# Side-chain changes in an antibody Fv against DNA topoisomerase III

The starting design is an antibody Fv, a pair of heavy and light variable domains, modelled against a sequence from Enterococcus faecium DNA topoisomerase III.

Starting design: VH: QVQLVQSGAEVKKPGSSVKVSCKASGGPSRIYNISWVRQAPGQGLEWMGWILPRRGLINYAQKFQGRVIITADESSNTAYMELNSLKSEDTAVYYCAKLAAFFNKKDSDRFYLIIQIWGQGTMVTVSS VL: DIVLTQTPLSLPVSLGDQASISCRSSQSLVDSDGDSWLHWYLQKPGQSPKLLIYKASIQISGVPDRFSGSGSGTDFTLKISRVEAEDLGVYFCSQGYDPNALTFGAGTKLELK

Target: MKAASEKQEAARHLGICPKCQEQEVLLYQKVAACTSEACDFKLWTTIAKKKLTATQLKEIIQNSRTSQPVKGLKGQKGSFEATIVLKEDFTTGFEFSEKKKTNFKKRTRRTTK

Antibody residues carry the prefix H: (heavy) or L: (light) and are numbered sequentially along each chain. Residues without a prefix belong to the target.

The heavy-chain loops gather around the target stretch from I16 to E24, with CDR-H3 lying along it and CDR-H1 also reaching L86 and F90. The light chain meets the same stretch through CDR-L2, while framework residues touch the helical residues K58, Q62 and N63. All structures and outcomes here are computed, not measured, with each change judged by how a structure prediction model rates the interface.

## H:S29->L

H:S29, in CDR-H1, hydrogen-bonds to target Q21. What happens when a larger, nonpolar leucine takes its place?

The prediction is about level, so the starting design remains the working design. Leucine rests against Q21 and F90, but the serine's hydrogen bond goes, as do those from H:I31 to Q21 and from H:R54 to the C20 backbone. The added packing may just offset these losses.

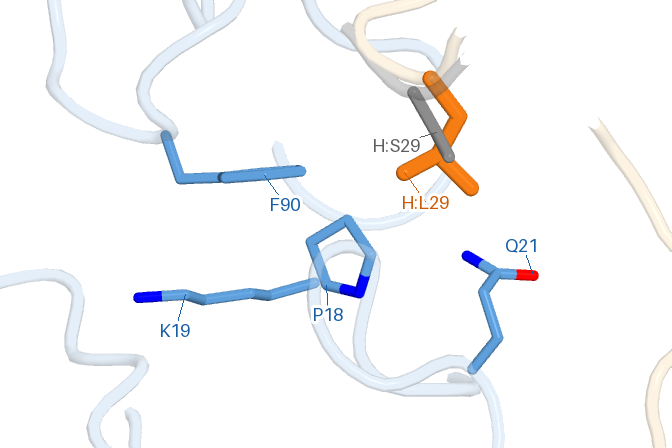
H:S29->L beside target P18, K19, Q21 and F90, with the old side chain gray, the new one orange and target residues blue. Only one of the repeated predictions is pictured each time, with dashes for its possible hydrogen bonds; the discussion ignores those that don't recur across predictions.

## H:R55->K

In CDR-H2, H:R55 forms a salt bridge with target E22. Can lysine, also positive, stand in for it?

This design is predicted to bind worse and is dropped. Lysine keeps the salt bridge and CDR-H3 even gains contacts, although L:Q59 loses its backbone hydrogen bond to K58. The contacts give no clear explanation, but arginine's broad guanidinium group may pair better with the carboxylate.

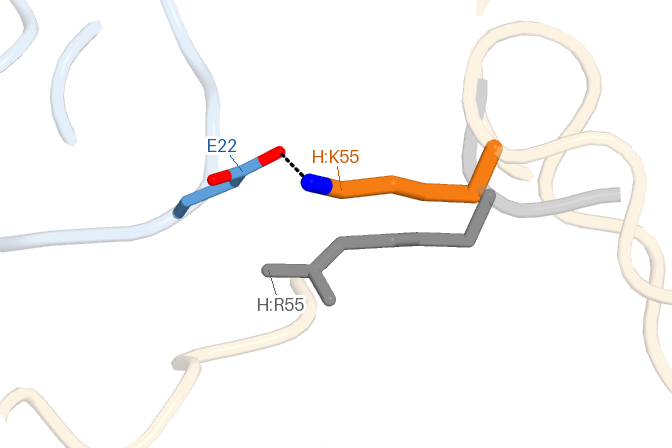
H:R55->K beside target E22.

## H:P28->L

H:P28, in CDR-H1, lies against the hydrophobic target residues L86 and F90. How does leucine compare?

It comes out about even, and proline stays. Leucine reaches S64 and E88 as well as L86 and F90, but hydrogen bonds from H:S29 and H:I31 to Q21, and from H:R54 to C20, disappear. Gains and losses plausibly cancel.

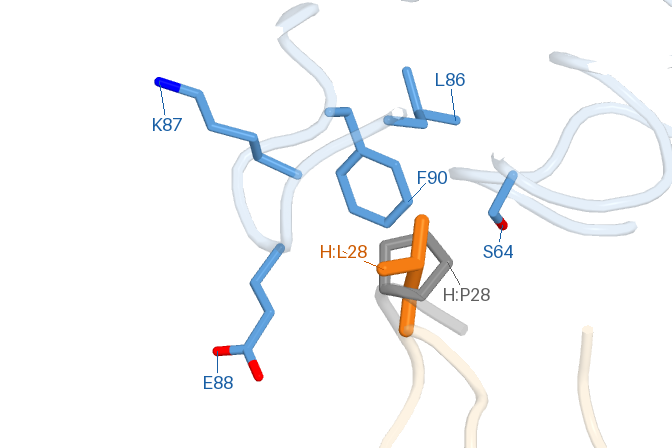
H:P28->L among target S64, L86, K87, E88 and F90.

## L:Q59->N

The framework residue L:Q59 hydrogen-bonds through its backbone to target K58. Does shortening its side chain matter?

The prediction hardly moves, and the change is not kept. Asparagine makes the same bond, and neighboring L:I58 picks up contact with A10. A bond made by the main chain probably depends little on side-chain length.

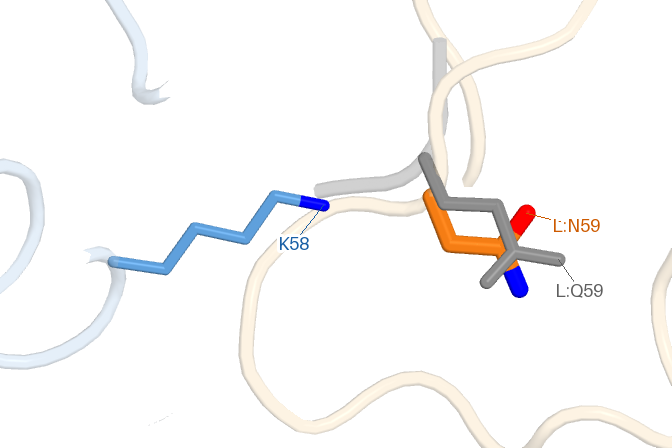
L:Q59->N beside target K58.

## H:G27->H

H:G27, in CDR-H1, only grazes target S64. What does a histidine side chain do here?

Predicted binding is much the same, so glycine remains. Histidine leans on E88 and makes a backbone hydrogen bond to it. H:R30, H:Y32 and L:S61 gain packing, but H:P28 leaves F90 and H:S29 loses its bond to Q21, which suggests a rearrangement with no net benefit.

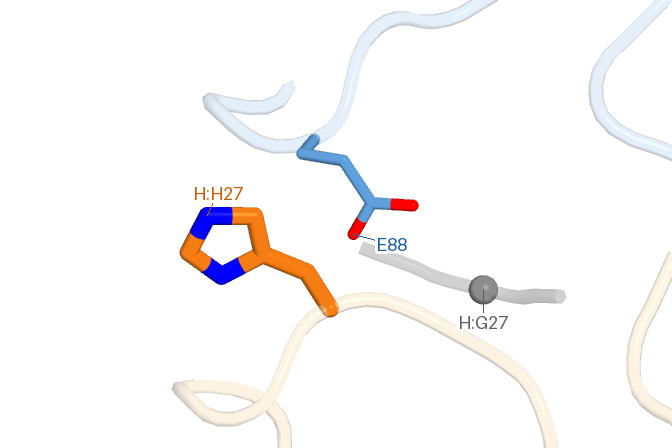
H:G27->H near target E88, with the old binder laid onto the new pose.

## L:Y54->S

From CDR-L2, L:Y54 hydrogen-bonds to target E24 and the backbone of G15. How does serine, a smaller residue that also has a hydroxyl, fare?

It comes out behind in the prediction, and tyrosine is retained. Serine makes no lasting contact with the target, and new packing between L:S61 and Q62 does not compensate. The hydroxyl probably needs the length of the tyrosine ring to reach its partners.

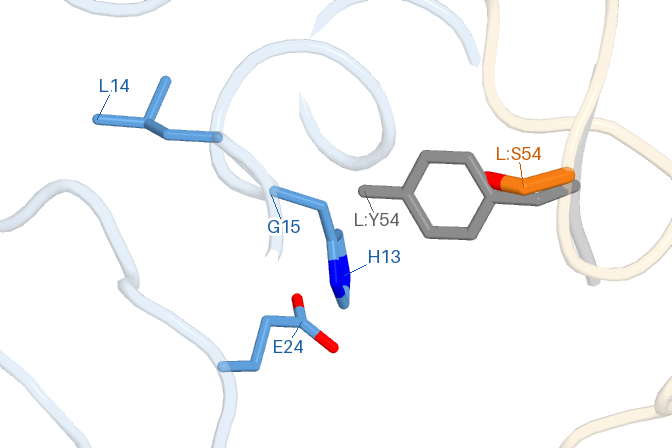
L:Y54->S with target H13, L14, G15 and E24.

## H:F102->L

H:F102, in CDR-H3, sits against target I16, Q23 and E24. What follows from trading its ring for a branched aliphatic side chain?

The result is predicted to bind better and becomes the working design. Leucine contacts I16, E22 and E24, while H:K105 exchanges a hydrogen bond to the T35 backbone for one to Q23. The smaller side chain may let the loop settle more comfortably while keeping hydrophobic contact with I16.

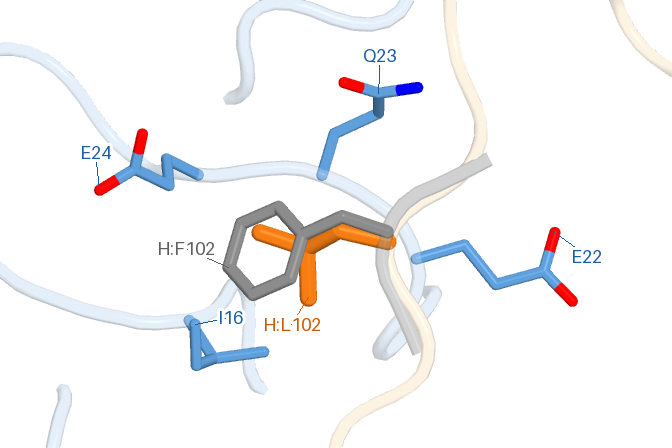
H:F102->L among target I16, E22, Q23 and E24.

## H:R30->K

H:R30, in CDR-H1, has no consistent partner on the target. Does lysine alter the picture?

The design ties with the working design, which carries only H:F102->L, and is set aside. Lysine merely brushes E88, so neither positive side chain seems to contribute much here.

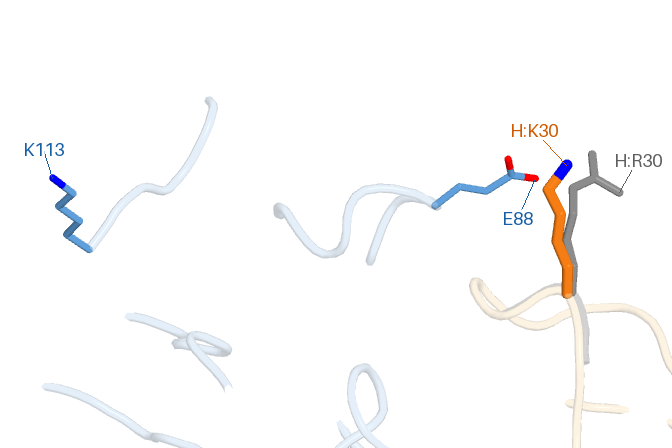
H:R30->K with target E88 and K113.

## H:Y32->R

H:Y32, also in CDR-H1, makes only glancing contact with target Q21. What is the effect of a long, hydrogen-bonding arginine?

There is no clear predicted difference, and tyrosine stays. Arginine bonds to the backbones of K19 and C20 and lies against Q21, and H:P28 gains packing. However, H:R54 loses its own bond to C20, so one arginine may largely be taking over the other's role.

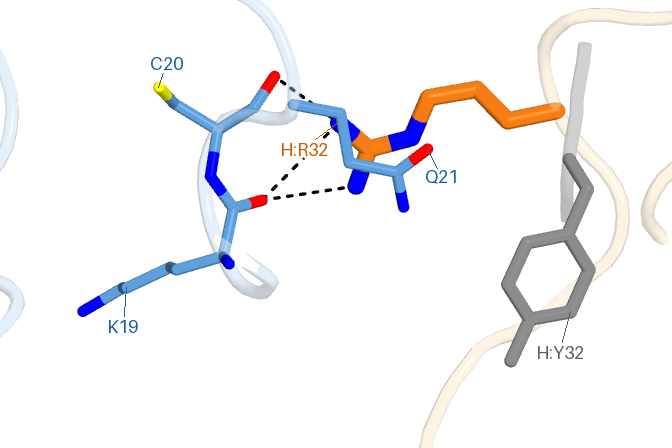
H:Y32->R beside target K19, C20 and Q21.

## H:F103->Y

H:F103, in CDR-H3, rests on target E22 and uses its backbone to hydrogen-bond with Q23 and the E22 backbone. Does adding a hydroxyl to the ring matter?

Tyrosine is predicted to bind about equally well and is not adopted. All of those contacts persist, and the hydroxyl apparently finds no partner.

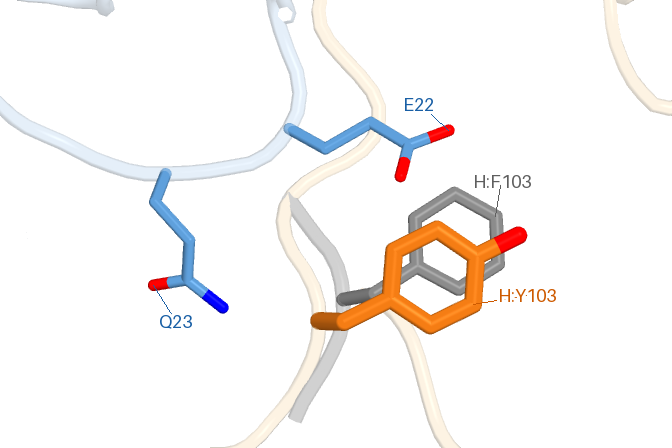
H:F103->Y beside target E22 and Q23.

## H:S29->T

Threonine adds a methyl group to H:S29, the serine that hydrogen-bonds to target Q21. How does the prediction respond?

It stays about where it was, as does the working design. Threonine makes the same bond, and its methyl group seems to add nothing useful.

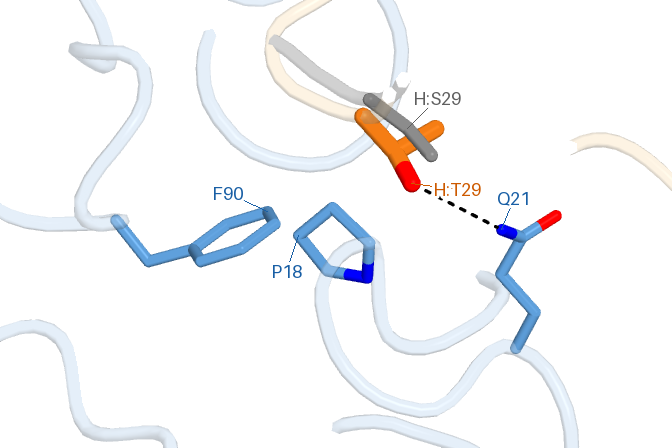
H:S29->T with target P18, Q21 and F90.

## H:R55->S

H:R55 still pairs with target E22. What happens with a short, neutral serine there?

Serine falls behind in the prediction, so arginine is kept. The salt bridge vanishes and no stable contact replaces it. Together with the lysine result, this suggests that the site favors arginine's particular reach and shape as well as its charge.

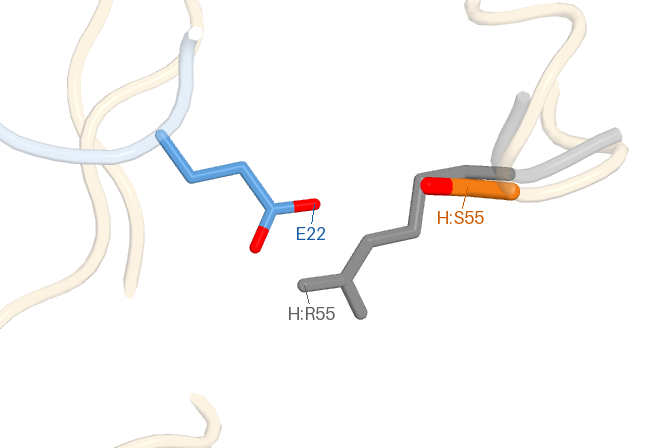
H:R55->S near target E22.

## H:S29->A

Alanine lacks the hydroxyl through which H:S29 bonds to target Q21. How does this design compare?

The two are roughly level in the prediction, and serine remains. Alanine only skims P18, Q21 and F90. Since leucine, threonine and alanine all match serine, the hydrogen bond appears dispensable.

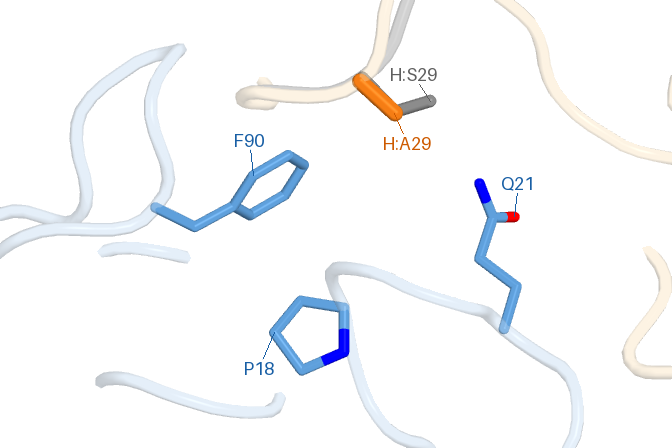
H:S29->A with target P18, Q21 and F90.

## H:P28->F

In the working design, H:P28 rests against target F90. What does phenylalanine do at this position?

It comes out ahead in the prediction and joins H:F102->L in the working design. The new residue spreads across S64, L86, K87, E88 and F90 with no contacts lost elsewhere. Leucine reached most of this patch but cost nearby hydrogen bonds, so a broad, flat ring may fit it with less disruption. The comparison is imperfect, because leucine was tried without H:F102->L.

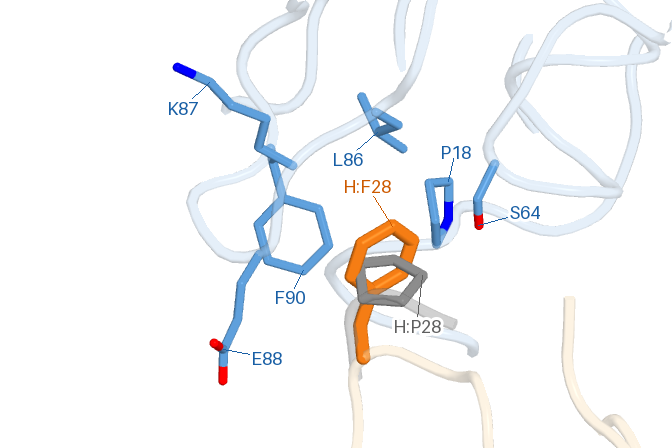
H:P28->F among target P18, S64, L86, K87, E88 and F90.

## L:Q59->E

L:Q59 meets the positively charged target K58 through a backbone hydrogen bond. Does a negative glutamate make a difference?

Predicted binding is essentially unchanged, and glutamine stays. The backbone bond holds, no salt bridge appears, and H:K105 loses its hydrogen bond to Q23. As with asparagine, the side chain seems to matter little.

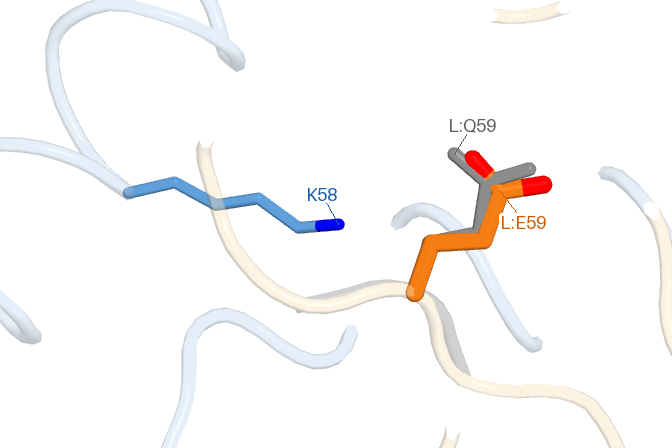
L:Q59->E beside target K58.

## The design with H:P28->F + H:F102->L

The best design overall carries H:P28->F + H:F102->L and comes out far ahead of the starting design in the prediction, with a confidently modelled interface.

Final design: VH: QVQLVQSGAEVKKPGSSVKVSCKASGGFSRIYNISWVRQAPGQGLEWMGWILPRRGLINYAQKFQGRVIITADESSNTAYMELNSLKSEDTAVYYCAKLAALFNKKDSDRFYLIIQIWGQGTMVTVSS VL: DIVLTQTPLSLPVSLGDQASISCRSSQSLVDSDGDSWLHWYLQKPGQSPKLLIYKASIQISGVPDRFSGSGSGTDFTLKISRVEAEDLGVYFCSQGYDPNALTFGAGTKLELK

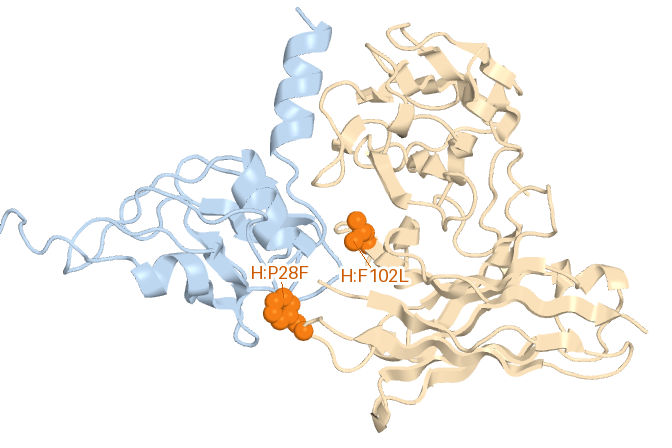
The whole final complex, with the target pale blue, the binder pale orange and the side chains of H:P28->F + H:F102->L as orange spheres.

## What this target wants from a binder

The predictions favor hydrophobic side chains matched in shape to their sites: an aromatic ring at H:28 against the patch around target L86 and F90, and leucine over phenylalanine at H:102 beside target I16. They also favor long polar side chains at the acidic residues, with arginine at H:55 for E22 and tyrosine at L:54 for E24 and the G15 backbone.

In the model, these are supported by the backbone bonds of H:F103, where tyrosine serves equally well, by H:K105 against Q23 and T35, and by a salt bridge from L:K55 to E24. The two lysines were never varied, so their importance is untested.

The changes to avoid, by these predictions, are shortening L:Y54 to serine and replacing H:R55, even with a lysine that keeps the charge. The substitutions tried at H:27, H:29, H:30, H:32 and L:59 offer no clear advantage, and extra contacts in CDR-H1 seem to earn little when they displace existing ones.